# Mutating a minibinder against a STAS/SEC14 domain-containing protein

The binder covered a surface formed by a helix and neighbouring loops, where exposed methionine and phenylalanine side chains lay among acidic and basic ones. This surface belonged to a STAS/SEC14 domain-containing protein from Chitinophagaceae. All structures and outcomes here were computed predictions, and no affinity was measured.

Target sequence: MEKIVKAEWQSGEKLVVARLSGIVNLEDIQNWKNSLYNVLNLLPDNSSFKMLVDLHGFEAENMETHKEYRTIIPLLLADYNYRIGYLDMFPEASVELKQTRGINCIAMANVHHNADKMLDYQTRFGNEHEHYFTESDAALAWIKNMRQHTHD

Starting 81-residue minibinder: MSEEELEEAVERGLEKLIEKLRRTGGNLSIDDLAEVFYRLPPEFFPMADRIKRMVRRGESAEAIERALEELLERYRRRRRR

Computed backbone of the complex, before any changes:
Amino acid sequence: MEKIVKAEWQSGEKLVVARLSGIVNLEDIQNWKNSLYNVLNLLPDNSSFKMLVDLHGFEAENMETHKEYRTIIPLLLADYNYRIGYLDMFPEASVELKQTRGINCIAMANVHHNADKMLDYQTRFGNEHEHYFTESDAALAWIKNMRQHTHD
Amino acid sequence: MSEEELEEAVERGLEKLIEKLRRTGGNLSIDDLAEVFYRLPPEFFPMADRIKRMVRRGESAEAIERALEELLERYRRRRRR
């Protein structure tokens, strides 16, 4: 499996893409975290962004790396006024939502190769702003075509 | 949602891993392990990592089962403390 450790901003789509693939070690995870925050630190005040987290083919090298990676996205999103749905699985976890520089995450897509897991998460936590996929192309299509619509 | 309910879910998850291993004759994946192991307290990480390596190396179902049973027994003892 090709190792990918990537964070990028796609300004035309107002999209942050966070990607992990292959066997990832602790240094990789820490670099990934730093890259994500670097991307977000450059966003204009009072703006919004969408997020794609693509973990297709990702495997943590060891349990320490696994535990480190699991906290990154939920805590990052909480800094930008977004509570990810799967946090409901961890009632002992408490996050305070912040609106760092007036910036908000408004929607996100999640990708992982485990089909049973993604079906379960979509059923339990999916909504108009948060979807779960097994395929990167489907997730990218959905999040890019995510448009602001009036719902009432 | 209580700590007790989460601990029971981990114990049951370990039991289900062993049951799957027995039923499939050794067909466990790293993903199967990850779904249970991520909730383990750090004191169990060395045992968990050893089992992950055993699966990656394709060690026998019997060896993996013994390692999982040891982990389960250690976890049960921790819960009784």

On binder helix 2, I30 rested against target E59, D31 hydrogen-bonded to target H113, and E35 paired with target K117. Binder F37 met target M63, while binder Y38 lay against target H66, R70 and F90. On binder helix 3, F45, A48 and D49 gathered around target M63, K52 bonded to the backbone of target A60, and R56 formed a salt bridge with target E59.

Each candidate was made from, and compared with, the template, meaning the best design so far. All mutations were in the binder.

## 1. M1→I

With M1→I, predicted binding was essentially unchanged. The terminal methionine had no lasting hold on the target, whereas isoleucine touched target P91. That small hydrophobic contact brought no evident benefit, and the template kept M1.

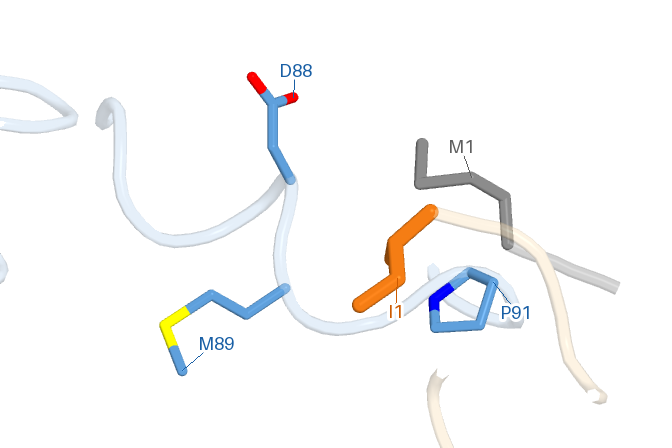
M1→I near target D88, M89 and P91, with the old side chain gray, the new one orange and target residues blue. The close-ups each come from a single predicted structure, whose polar contacts are dashed; some don't hold up in repeat predictions, and the text doesn't count them.

## 2. D49→Y

The D49→Y candidate was predicted to bind much more weakly and was dropped. On helix 3, aspartate had fitted against target N62 and M63 and hydrogen-bonded to the latter's backbone. The tyrosine variant could not be placed reliably. A bulky ring probably could not reproduce a short carboxylate's close approach to the main chain.

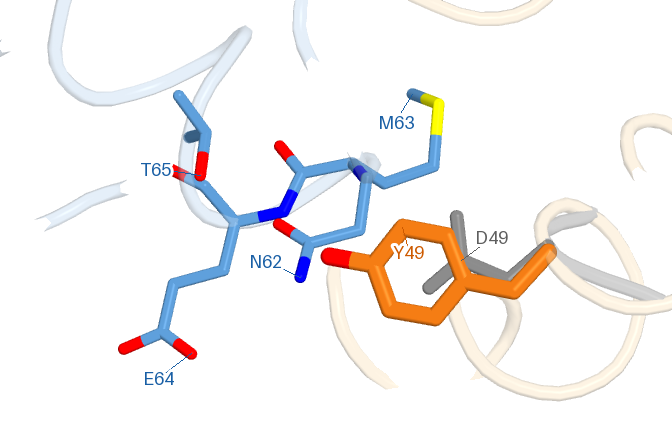
D49→Y laid onto the template's pose, beside target N62, M63, E64 and T65.

## 3. F37→W

F37→W gave a binder predicted to bind more weakly, so phenylalanine stayed. Both rings reached target M63 from helix 2. Binder Y38 gained a backbone hydrogen bond with target R70 and binder K52 touched target E59, but binder E35 lost its salt bridge to target K117. The larger indole may have nudged the helix out of its preferred fit.

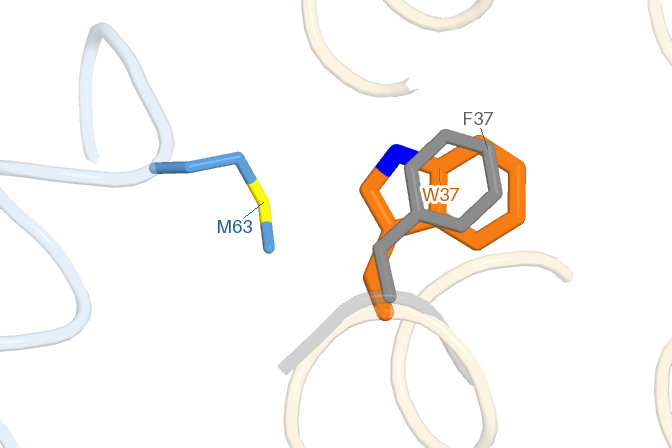
F37→W beside target M63.

## 4. M1→P

The candidate carrying M1→P was predicted to bind about as tightly as the template and was not adopted. Like isoleucine, proline reached target P91, where methionine had made no persistent contact. The terminal side chain appeared to matter little.

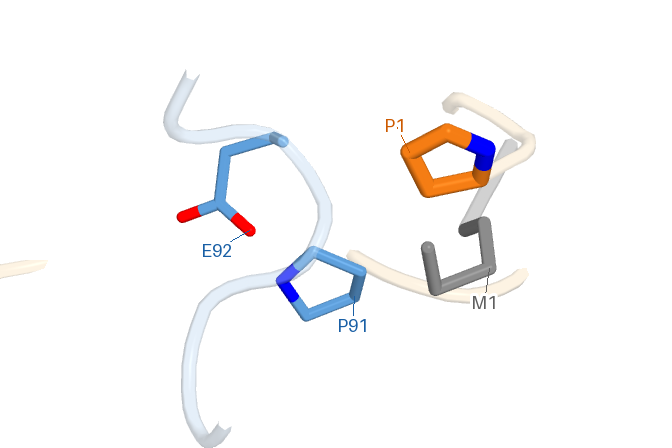
M1→P near target P91 and E92, with the old binder laid onto the new pose.

## 5. Y38→R

After Y38→R, the design was predicted to bind far more weakly, and the template stood. Tyrosine had extended from helix 2 across target H66, R70 and F90, but arginine yielded no dependable binding arrangement. Bringing a positive charge toward target R70 was a plausible cause.

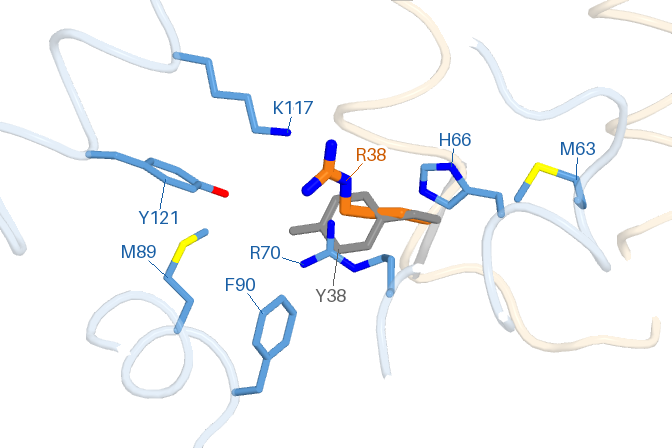
Y38→R laid onto the template's pose, among target residues including H66, R70, F90 and K117.

## 6. F45→L

The F45→L variant was predicted to bind more weakly and was set aside. Phenylalanine on helix 3 had spanned target M63, E64 and K67, whereas leucine no longer reached E64. The smaller side chain preserved hydrophobicity but apparently covered too little of the target helix.

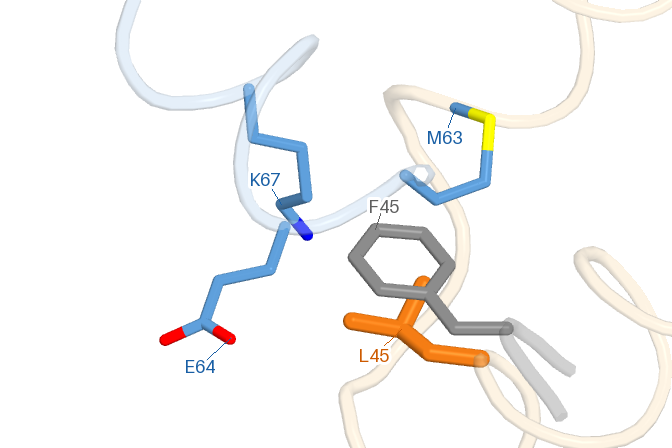
F45→L with target M63, E64 and K67.

## 7. P42→E

P42→E produced a candidate predicted to bind more tightly. Proline, early in helix 3, had not engaged the target consistently. Glutamate lay along target K67 and formed a salt bridge with it, while binder Y38 gained a backbone hydrogen bond with target R70. Matching the lysine's charge probably helped, and E42 entered the template.

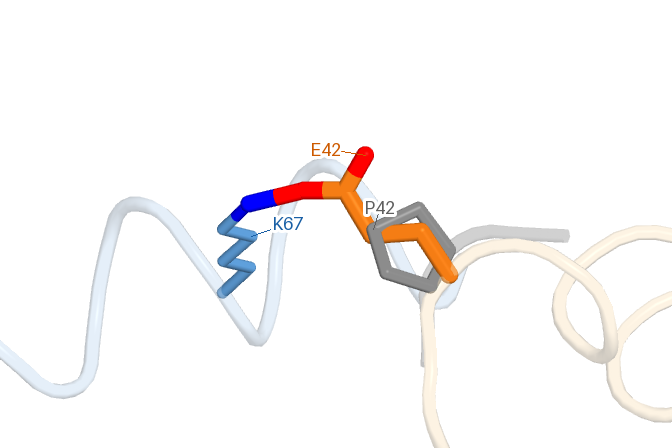
P42→E beside target K67.

## 8. K52→M

With K52→M on helix 3, the design was predicted to bind more tightly and became the template. Lysine's hydrogen bond to the backbone of target A60 gave way to methionine packing against target N62 and M63. A flexible nonpolar chain may have suited this spot because it cost less to remove from water.

Helix 2 contacts also changed. Binder D31 gained contact with target H112 and a salt bridge to target K117, and binder A34 met target H66. Binder Y38 lost its contact with target H66 and its backbone bond with target R70, and binder A48 left target M63. The benefit may therefore have been partly indirect.

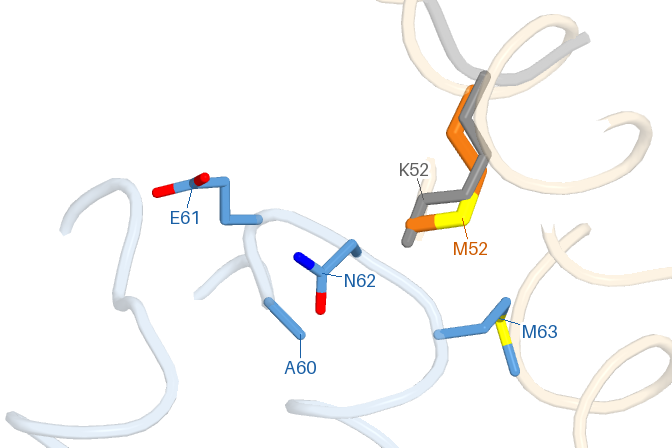
K52→M with target A60, E61, N62 and M63.

## 9. I30→V, E35→N and Y38→E

Together, I30→V, E35→N and Y38→E gave a candidate predicted to bind more tightly, and all three helix 2 mutations were carried forward. Valine preserved isoleucine's contact with target E59. Binder E35 had by then formed salt bridges with target R70 and K117, but asparagine only grazed them and target N114.

Binder E38 retained tyrosine's contacts with target R70 and F90. It added a salt bridge to that arginine, a hydrogen bond to target H66 and a backbone hydrogen bond with target K67. A preference for negative charge here would also fit the Y38→R result, although no single mutation could be credited.

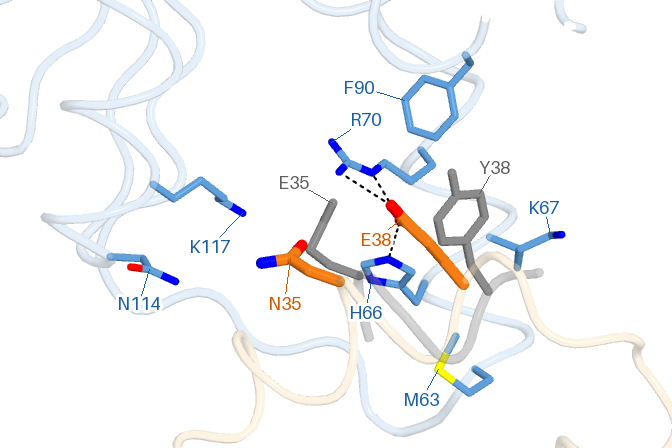
Y38→E and E35→N among target residues including H66, K67, R70, F90 and K117.

## 10. R39→K

R39→K left predicted binding about the same, and the template retained arginine. At this helix 2 position, both residues hydrogen-bonded to the backbone of target M89 and leaned against target F90. Either long, positively charged donor seemed adequate.

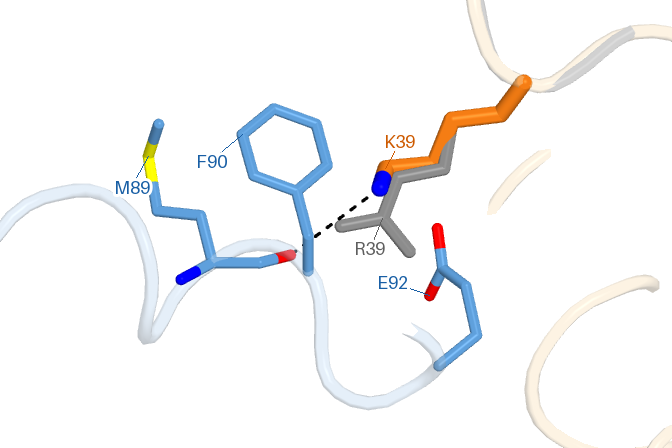
R39→K with target M89, F90 and E92.

## 11. D31→T, F37→V and R39→S

The combination of D31→T, F37→V and R39→S on helix 2 was predicted to bind much more weakly and was discarded. Aspartate had hydrogen-bonded to target H112 and N114 and paired with target K117, whereas threonine merely brushed target F58 and H112. Valine still met target M63, but serine lost arginine's hold on target M89 and F90.

Binder E38 also slipped off target F90, and new contacts between binder R56 and target E61 did not compensate. The lost polar bonds probably mattered, but the individual effects were not separated.

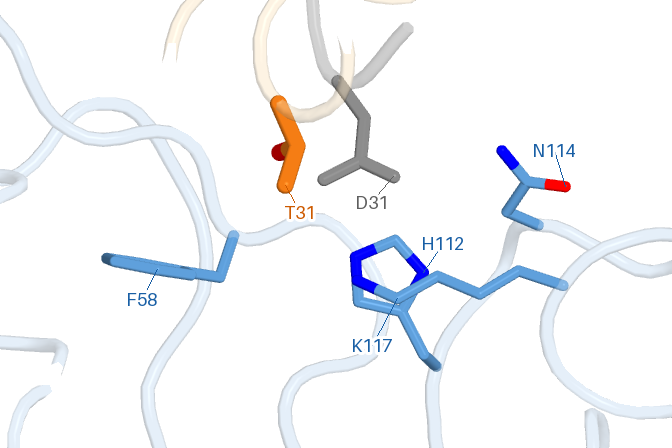
D31→T with target F58, H112, N114 and K117.

## 12. F37→Y

Carrying F37→Y, the binder was predicted to bind far more weakly, so F37 remained. The ring still sat against target M63, and binder N35 even gained a hydrogen bond to target K117. The contacts did not explain the decline, though burying an unpaired hydroxyl was one possibility.

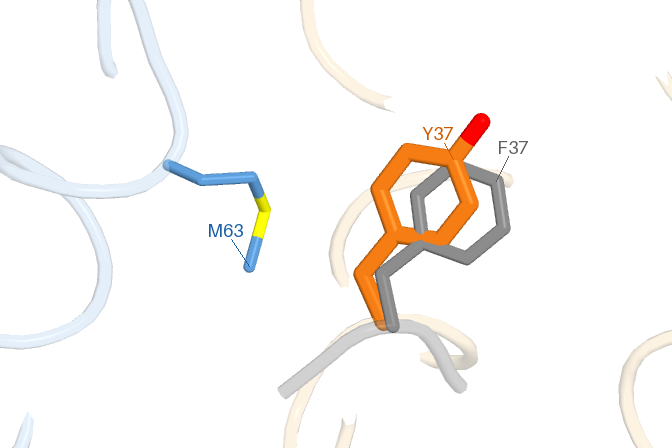
F37→Y beside target M63.

## 13. R39→F

The R39→F candidate was predicted to bind more weakly and was not kept. Phenylalanine maintained contact with target F90 but had no side-chain donor for the backbone of target M89. Binder N35 newly touched and hydrogen-bonded to target K117, without rescuing the result. Since lysine had been tolerated, the backbone bond or the positive charge seemed to matter.

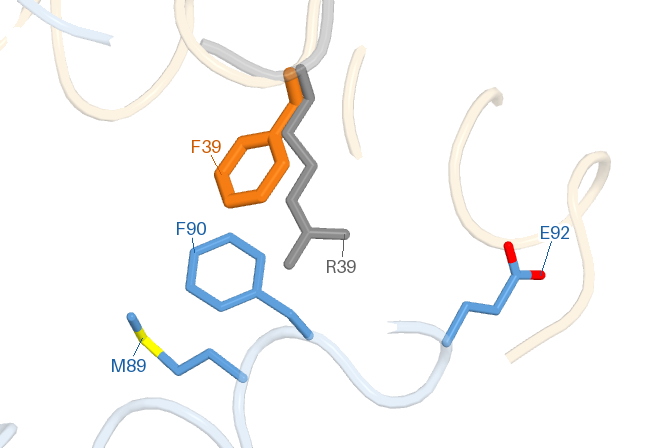
R39→F with target M89, F90 and E92.

## 14. D31→V

D31→V yielded a design predicted to bind much more weakly, leaving the template unchanged. Valine still touched target H112, but the hydrogen bonds to target H112 and N114 and the salt bridge to target K117 disappeared. This single mutation suggested that the polar site needed the carboxylate's chemistry, which similar bulk could not replace.

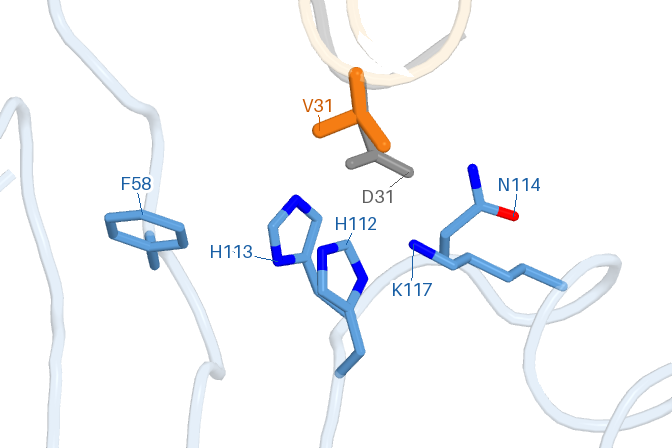
D31→V among target F58, H112, H113, N114 and K117.

## 15. V30→E, A34→I and R56→A

With V30→E, A34→I and R56→A, the candidate was predicted to bind far more weakly and was rejected. Glutamate put a negative charge beside target E59, where valine had rested. Alanine at binder position 56 removed the salt bridge to that same acid and a hydrogen bond to the backbone of target A60. Binder A34 had nestled against target H66, but isoleucine only skimmed it and target M63.

The binder shifted, pairing its E38 with target K117 and its E42 with target K67, while its D31 lost target H112 and K117. Repulsion and crowding were both plausible, but could not be disentangled.

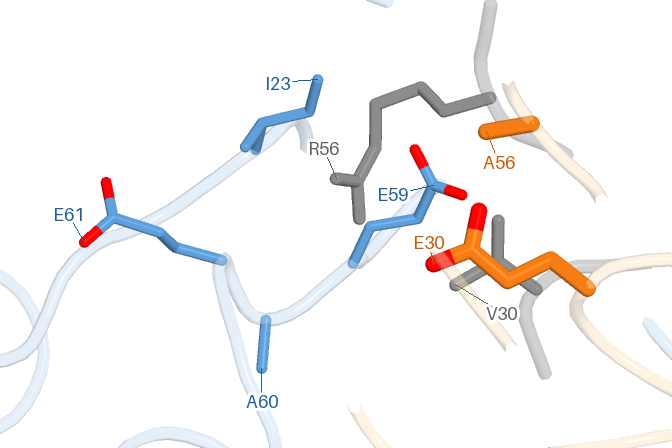
R56→A and V30→E near target I23, E59, A60 and E61.

## 16. D32→Q, E38→Y and R56→H

The candidate combining D32→Q, E38→Y and R56→H was predicted to bind much more weakly and went no further. Binder position 32, on helix 2, made only glancing contact with target N114 either way. Restored tyrosine lay against target R70 and F90 and hydrogen-bonded to target E92, but lacked glutamate's polar bonds to target H66, K67 and R70.

Histidine touched and hydrogen-bonded to target E59, without arginine's salt bridge or its bond to target A60. Binder R39 also lost target F90, and binder F45 lost target K67. The missing charge pairs may have shared responsibility.

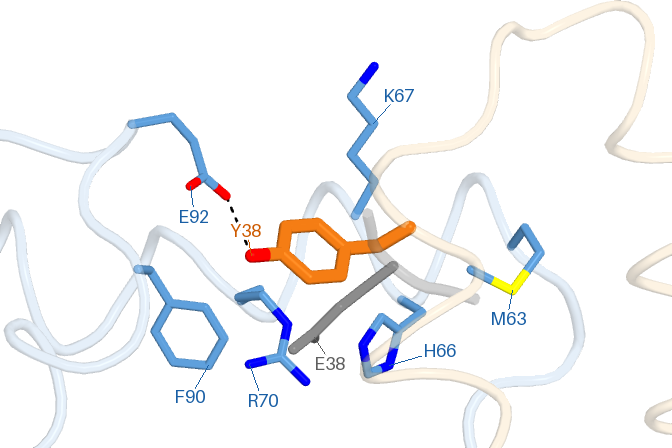
E38→Y among target residues including H66, K67, R70, F90 and E92.

## 17. R56→Y

After R56→Y, the design was predicted to bind far more weakly, and arginine was retained. From helix 3, it had linked the carboxylate of target E59 with the backbone of target A60. No trustworthy placement emerged for the tyrosine variant, probably because a neutral ring could not supply the same charge and bonding geometry.

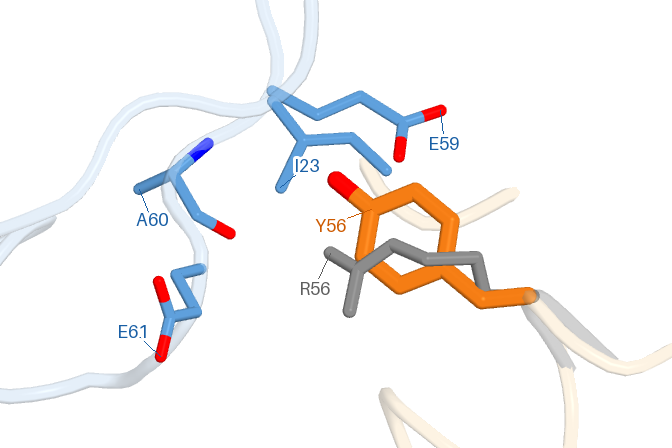
R56→Y laid onto the template's pose, near target I23, E59, A60 and E61.

## The final design and what the target favored

Candidate 9 was the best overall. It carried I30→V, E35→N, Y38→E, P42→E and K52→M, and was predicted to bind much more tightly than the starting design, with a confidently modelled interface.

Final sequence: MSEEELEEAVERGLEKLIEKLRRTGGNLSVDDLANVFERLPEEFFPMADRIMRMVRRGESAEAIERALEELLERYRRRRRR

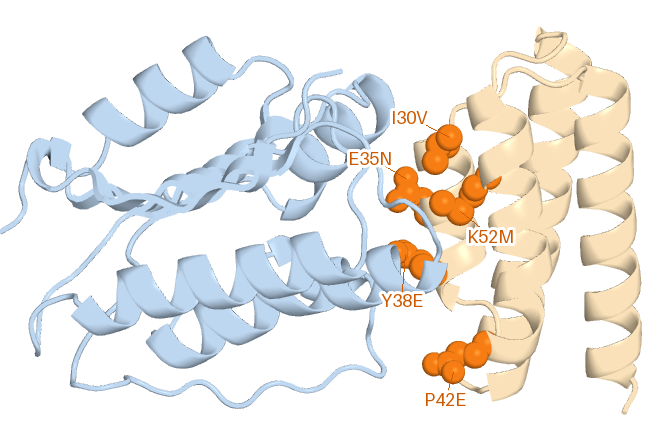
The final complex, with the target pale blue, the binder pale orange and side chains that differ from the start as orange spheres.

The predictions favored a nonpolar cluster around target M63, supplied by binder F37, F45 and M52. Phenylalanine outperformed tryptophan and tyrosine at position 37, and leucine at position 45. Beside this cluster, the short binder D49 reached the target backbone.

Around that core, the models favored complementary charges. These were binder D31 facing target H112, N114 and K117, binder R56 facing target E59, and probably binder E38 facing target R70. Binder position 39 suited arginine or lysine, which could bond to the backbone of target M89. Binder E42 helped when introduced, although its salt bridge was absent from the final interface.

The predictions argued against tyrosine at binder positions 37, 49 and 56, arginine at 38, and nonpolar replacements at 31 and 39. Less certainly, because these mutations came only in combination, they also disfavored an acid at binder position 30 and extra bulk at 34.